# A nanobody against a YkoF-like protein, substitution by substitution

The starting design is a 125-residue nanobody, set against a helix and a strand of a thiamin/hydroxymethyl pyrimidine-binding YkoF putative domain-containing protein from Prolixibacteraceae. Every structure and binding outcome here is computed, not measured.

Target sequence: MQVAVEISLYPLSDDFEKPVDTFLSLLANNPTIEVEPGKMSSIISGELADIMQALSQAMEEVFAQSPAVFNLKISNCCPV

Starting design: QVQLVESGGGSVQAGGSLRLSCAASGSTSSLYLLGWFRQAPGKEREGVAALLSFSDNTYYANSVKGRFTVSLDNAKNTVYLQMNSLKPEDTALYYCAAARRFGRNNLDPDSYDYWGQGTQVTVSA

Predicted structure:
């Protein structure tokens, strides 16, 4: 099932940039998904199962390094 | 607007080295995927090397691994391709390319939005 996910990462530490860079780097290891980073959030496109597996792995690593909040919106209707 | 300008091409004998440069200008802050492609006469454009501007991730075609190195100077908005141990088979028009997204095959031309004009590399036997 193809979906689009909008995800925002809110680091709760003083170093905001490192958790974001770590997150994007981990997503980049997943060739079955496409990531378009934005200023306030990222758009991720692909198979729902692949996206959720990629997010689970990346979130684990971010949480191991610092406290953070993720906000997700998931749609089966692709934005243009 | 994004403009990519390649330079550093030329002629060299087999076994030699060249360094290509790609200067990026315009709205460059959101170019997350940067790559080098090449097209030899009678062949399709193929991915050579790529990197992510926000990490140490790099990608290389098997034919150039160990010989070519892609790098980025963020202060100059310039992507480099160091080509060592050049072979006649490396003769091609080399293109710099960029994208605001990543994840699908990062050496696939269809993943890239912006393209340079190309610089010719010729390797004689």
């Amino acid at each position: 099932m193809q979906v689009a996910v909008e995800i925002s990462l809110y680091p709760l530490s003083d170093d905001f940039e490192k958790p974001v860079d770590t997150f994007l780097s981990l997503l980049a290891n997943n060739p079955t998904i496409e990531v378009e980073p934005g200023k306030m959030s990222s758009i991720i496109s692909g198979e729902l199962a692949d996206i959720m597996q990629a997010l689970s792995q990346a979130m684990e690593e971010v949480f191991a390094q610092s406290p953070a909040v993720f906000n997700l919106k998931i749609s089966n209707c692709c934005p243009v | 607007q994004v403009q990519l300008v390649e330079s550093g091409g030329g002629s060299v004998q087999a076994g030699g080295s060249l360094r290509l440069s790609c200067a990026a200008s315009g709205s460059t802050s959101s170019l997350y995927l940067l790559g080098w492609f090449r097209q030899a006469p009678g062949k399709e454009r193929e991915g050579v090397a790529a990197l992510l501007s926000f990490s140490d991730n790099t990608y290389y075609a098997n034919s150039v691994k160990g010989r070519f190195t892609v790098s980025l100077d963020n202060a100059k908005n310039t992507v480099y391709l160091q080509m060592n141990s050049l072979k006649p088979e490396d003769t091609a028009l080399y293109y710099c390319a960029a994208a605001r997204r990543f994840g699908r095959n990062n050496l696939d031309p269809d993943s890239y939005d912006y393209w340079g004009q190309g610089t010719q590399v010729t390797v004689s036997a």

Numbering runs sequentially along each chain, without an antibody scheme. In the binder's CDR3, Phe102 lies against the target's Leu24, Ala28, Val35 and Pro37, and their backbones hydrogen-bond at Val35. Binder Arg101 touches target Glu36 and forms a salt bridge with Glu34, while binder Arg104 bonds backbone to backbone with target Ile33. CDR2 meets the target's helix, with Phe54 on Leu24 and Ser25, and Asn57 hydrogen-bonded to Asn29. Tyr32 of CDR1 rests on target Pro37.

## 1. Y32R/S55T

What does Y32R/S55T do to predicted affinity? It lowers it, leaving no reliable pose. Arginine replaces the ring on target Pro37 with a flexible, charged chain, and threonine adds a branch where CDR2 grazes target Ser25. Either could be responsible.

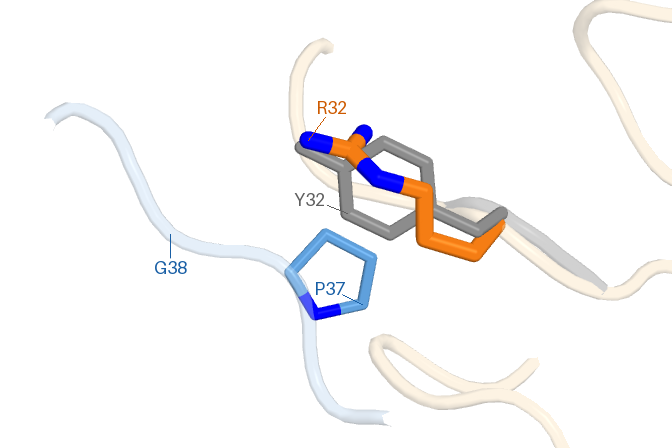
Y32R laid onto the earlier pose near Pro37 and Gly38, with the old side chain gray, the new one orange and target residues blue. Dashes in these pictures mark polar contacts in a single prediction; the text counts only contacts that most of the models share.

## 2. Y32I/N57Q

Is Y32I/N57Q predicted to bind better than the running best? No, worse, and its placement is uncertain. Isoleucine lacks tyrosine's flat face for target Pro37, and the longer glutamine may misplace the amide that bonds to target Asn29.

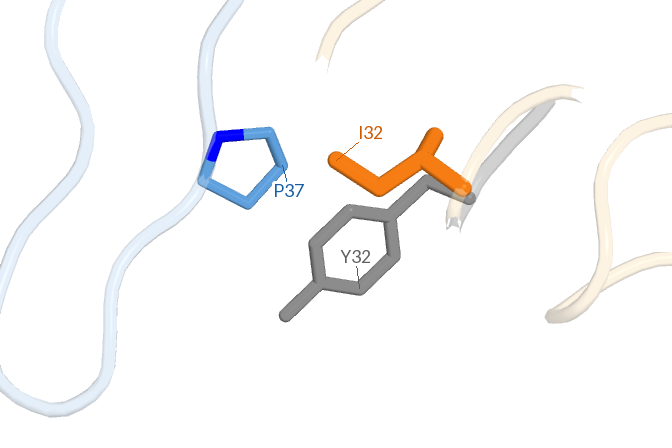
Y32I laid onto the earlier pose beside target Pro37.

## 3. F54L/F102P

How does modelled binding shift with F54L/F102P? Downward, with no dependable pose. Two aromatic contacts are removed together. Proline also lacks a backbone NH, so it may disrupt the pairing with target Val35. The starting design remains the running best.

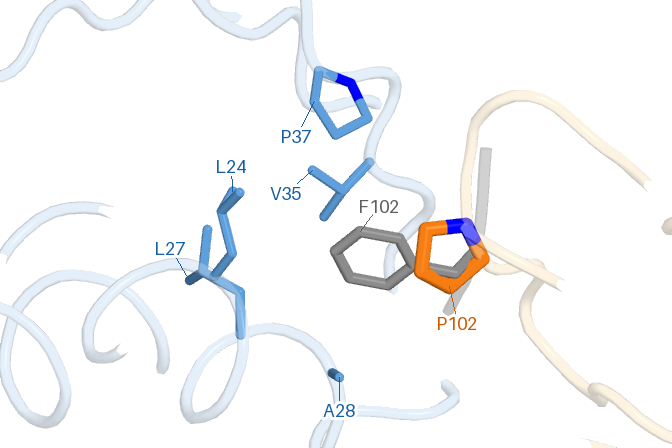
F102P laid onto the earlier pose among target Leu24, Leu27, Ala28, Val35 and Pro37.

## 4. Y32N/S111R

What happens to computed affinity with Y32N/S111R? It rises. Binder Asn32 still touches target Pro37, and Arg111 in CDR3 forms a salt bridge with target Glu34, where serine had no steady contact. Binder Arg104 trades its backbone bond to target Ile33 for one to Glu34, against which binder Arg101 stops packing. The added charge pairing is a plausible cause, though not isolated. Both substitutions carry forward.

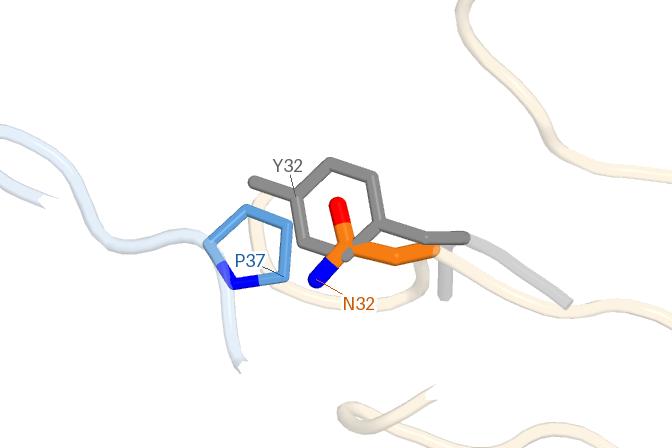
Y32N beside target Pro37.

## 5. N57S/Y59M

Does N57S/Y59M beat the running best in predicted binding? No, they are on par, and neither substitution is kept. CDR2 loses its hydrogen bond to target Asn29 and its faint touch on Ala28. A new backbone bond from binder Arg104 to target Pro31 may compensate.

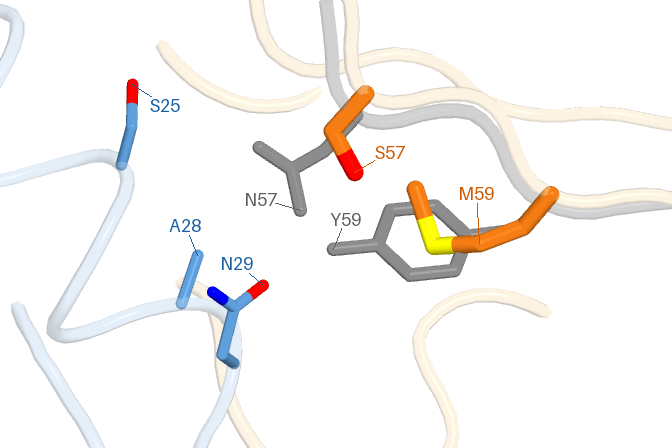
N57S and Y59M near target Ser25, Ala28 and Asn29.

## 6. S29Y

Does S29Y shift expected binding? Not meaningfully. In CDR1, tyrosine leans on target Lys39, which serine only brushed. Contact with a flexible loop lysine seems to be worth little, and the serine stays.

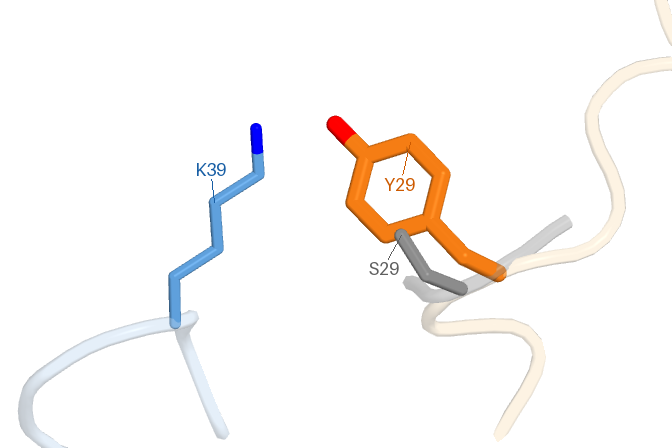
S29Y beside target Lys39.

## 7. N32M/F102W

What does N32M/F102W do to modelled affinity? It lowers it sharply, and no convincing pose emerges. Tryptophan may be too large for phenylalanine's place among target Ala28, Val35 and Pro37. Methionine also replaces a short amide beside Pro37, so the cause is unresolved.

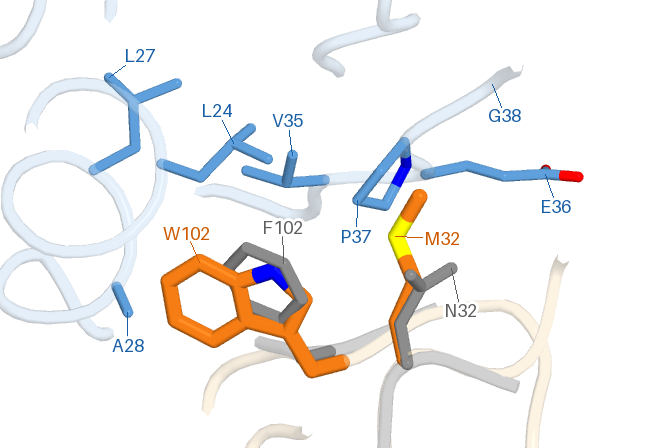
F102W and N32M laid onto the earlier pose near target Leu24, Leu27, Ala28 and Val35 through Gly38.

## 8. N32Q/G103S

Is N32Q/G103S expected to bind better than the running best? No, far worse, again without a trustworthy pose. Glutamine lengthens the side chain at target Pro37. Binder Gly103 skims target Pro31, Ile33 and Glu34, where serine may crowd the interface or restrict CDR3's backbone.

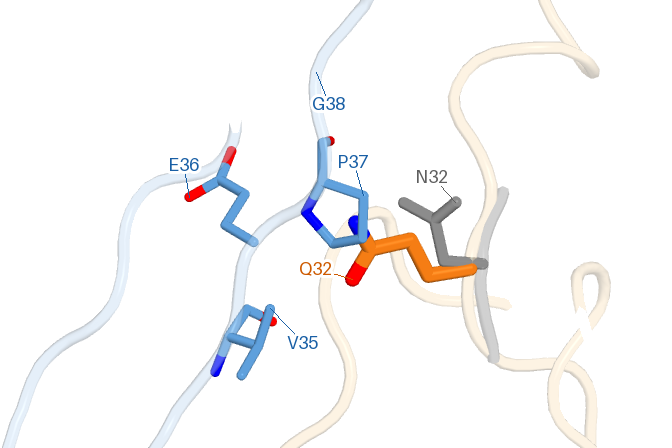
N32Q laid onto the earlier pose near target Val35, Glu36, Pro37 and Gly38.

## 9. Y59W

Which way does predicted binding move with Y59W? Upward. Tyrosine scarcely reached target Ala28, whereas the broader tryptophan ring settles on it, probably covering more of this small nonpolar patch. Binder Phe54 also gains contact with target Asp21, and binder Asn57 hydrogen-bonds to the side chain and backbone of target Ser25. This becomes the running best.

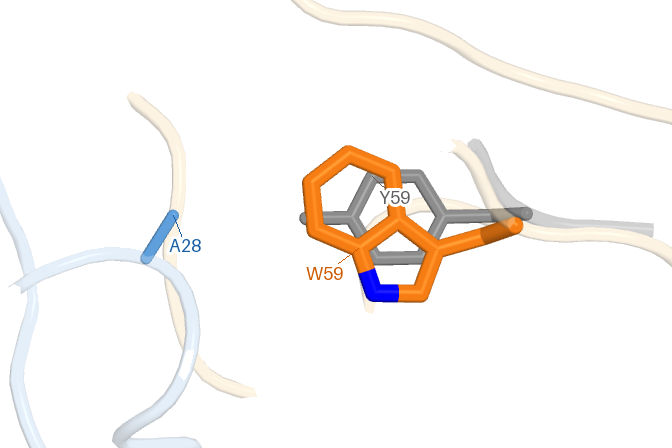
Y59W beside target Ala28.

## 10. N32Y/R111N

What does N32Y/R111N do to computed affinity? It lowers it. Tyrosine still meets target Pro37, but neutral Asn111 loses the salt bridge to target Glu34. Binder Arg100 loses its bridge to target Glu36, and binder Asn57 and Arg104 each give up a hydrogen bond. Extra packing elsewhere apparently cannot replace these polar contacts, so the design is dropped.

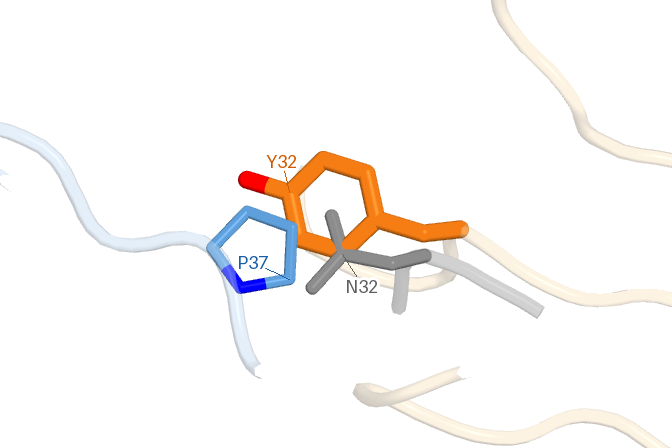
N32Y beside target Pro37.

## 11. S55G/G103D

Is S55G/G103D a better predicted binder than the running best? No, a much poorer one. Glycine grazes target Ser25 as serine did, but Asp103 presses a negative charge against target Glu34, and binder Arg104 loses its backbone bond there. Repulsion is the likeliest explanation, although the glycine may contribute.

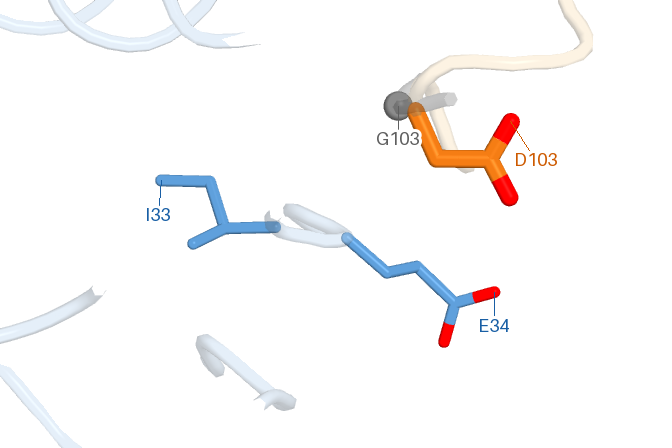
G103D near target Ile33 and Glu34.

## 12. S29A/R104T

How does modelled binding respond to S29A/R104T? It holds steady. Alanine gives up a marginal touch on target Lys39. Threonine keeps the backbone bond to target Glu34, adds another hydrogen bond to it, and both touches Pro31 and bonds to its backbone. The extra contacts bring no net gain, and neither substitution is kept.

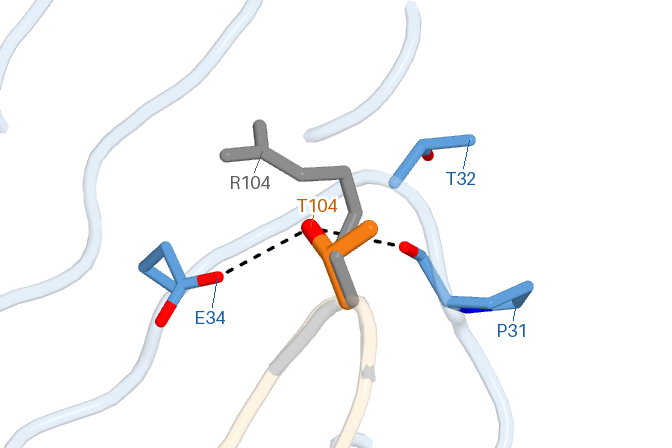
R104T near target Pro31, Thr32 and Glu34.

## 13. A99G/R104P

What is the predicted effect of A99G/R104P on affinity? It raises it. Proline exchanges the backbone bond to target Glu34 for packing against target Pro31, Thr32 and Glu34. Neither alanine nor glycine at CDR3 position 99 contacts the target steadily. Binder Asn32 gains a hydrogen bond to the backbone of target Pro37, and binder Phe102 reaches target Leu27, suggesting that the loops have resettled. Both substitutions carry forward.

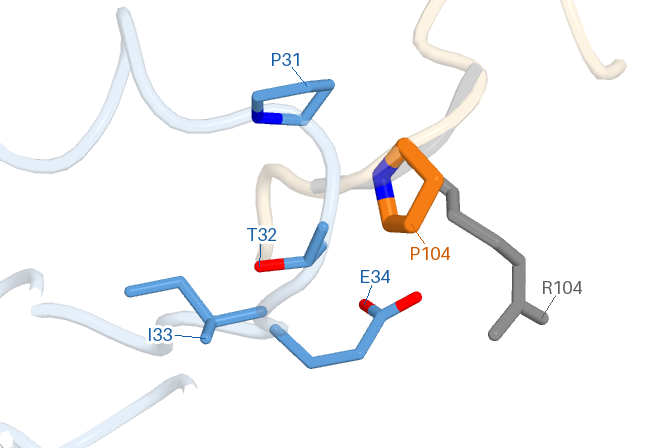
R104P near target Pro31, Thr32, Ile33 and Glu34.

## 14. P104R

Does P104R improve on the running best's computed binding? No, they are comparable. Arginine replaces proline's packing with backbone hydrogen bonds to target Pro31 and Glu34. Since this reversal costs little, the previous gain may owe more to binder Gly99, perhaps through loop shape. Proline stays.

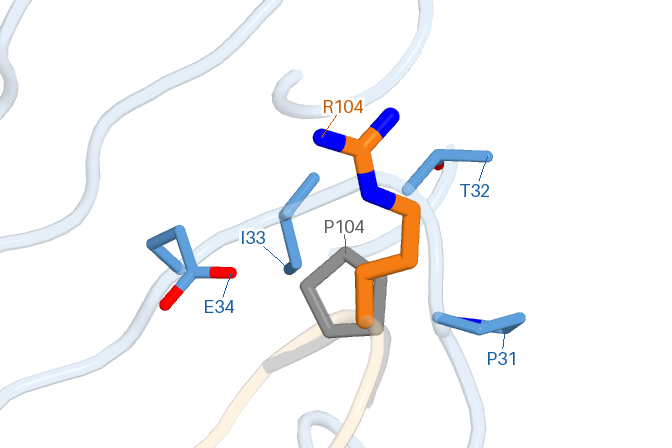
P104R near target Pro31, Thr32, Ile33 and Glu34.

## 15. S55A

How does expected binding shift with S55A? Upward. Serine has come to rest against target Ser25, which alanine only grazes, and binder Asn57 loses its contact with target Ala28. The contacts do not explain the gain. Alanine is kept.

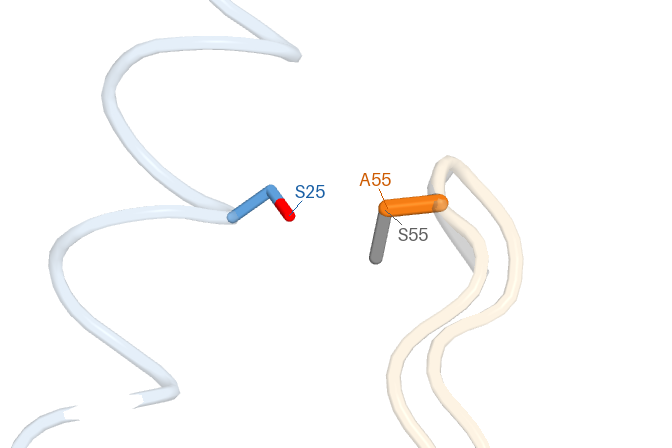
S55A beside target Ser25.

## 16. N32A/P104L

What does N32A/P104L do to predicted affinity? It lowers it. Alanine touches target Pro37 but cannot make asparagine's hydrogen bond to its backbone. Leucine keeps contact with target Pro31 and gains a backbone bond to Glu34, but no longer packs against Thr32 or Glu34. Because position 104 has tolerated other residues, the lost asparagine bond is the stronger suspect, though untested alone.

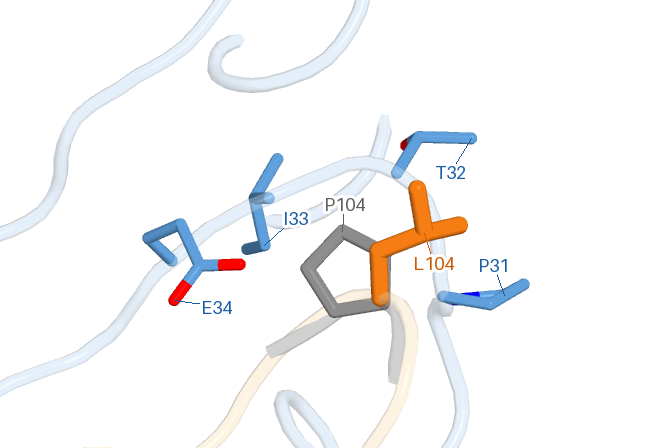
P104L near target Pro31, Thr32, Ile33 and Glu34.

## What this target wants from a binder

The best design overall is design 15, carrying Y32N/S55A/Y59W/A99G/R104P/S111R. It has a confidently modelled interface and is predicted to bind far better than the start.

Final design: QVQLVESGGGSVQAGGSLRLSCAASGSTSSLNLLGWFRQAPGKEREGVAALLSFADNTWYANSVKGRFTVSLDNAKNTVYLQMNSLKPEDTALYYCAAGRRFGPNNLDPDRYDYWGQGTQVTVSA

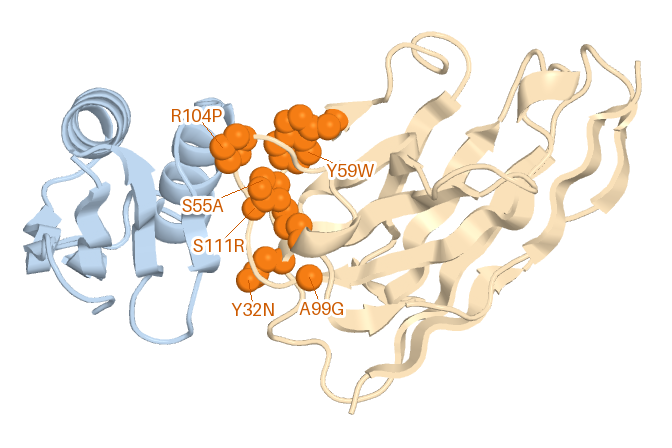
The final complex, with the target pale blue, the binder pale orange and side chains that differ from the start as orange spheres.

The predictions favor nonpolar cover for the target's helix and the groove beside it. Binder Phe102 lies among target Leu27, Ala28, Val35 and Pro37, with a backbone bond to Val35. Binder Phe54 covers target Asp21, Leu24 and Pro37, and binder Trp59 caps target Ala28.

They also favor positive charge along the acidic strand, with binder Arg101 and Arg111 facing target Glu34, and binder Arg100 facing target Glu36. Short amides supply hydrogen bonds, from binder Asn32 to the backbone of target Pro37 and from binder Asn57 to target Ser25 and Asn29, although the latter seems less essential. Alanine suits binder position 55 and glycine appears to suit 99 and 103, while 29 and 104 are more permissive.

The clearest thing to avoid is negative charge beside target Glu34. Replacing binder Phe102 or Gly103, or putting arginine, isoleucine, methionine or glutamine at binder position 32, also accompanies poorer predicted binding, though always alongside a second substitution.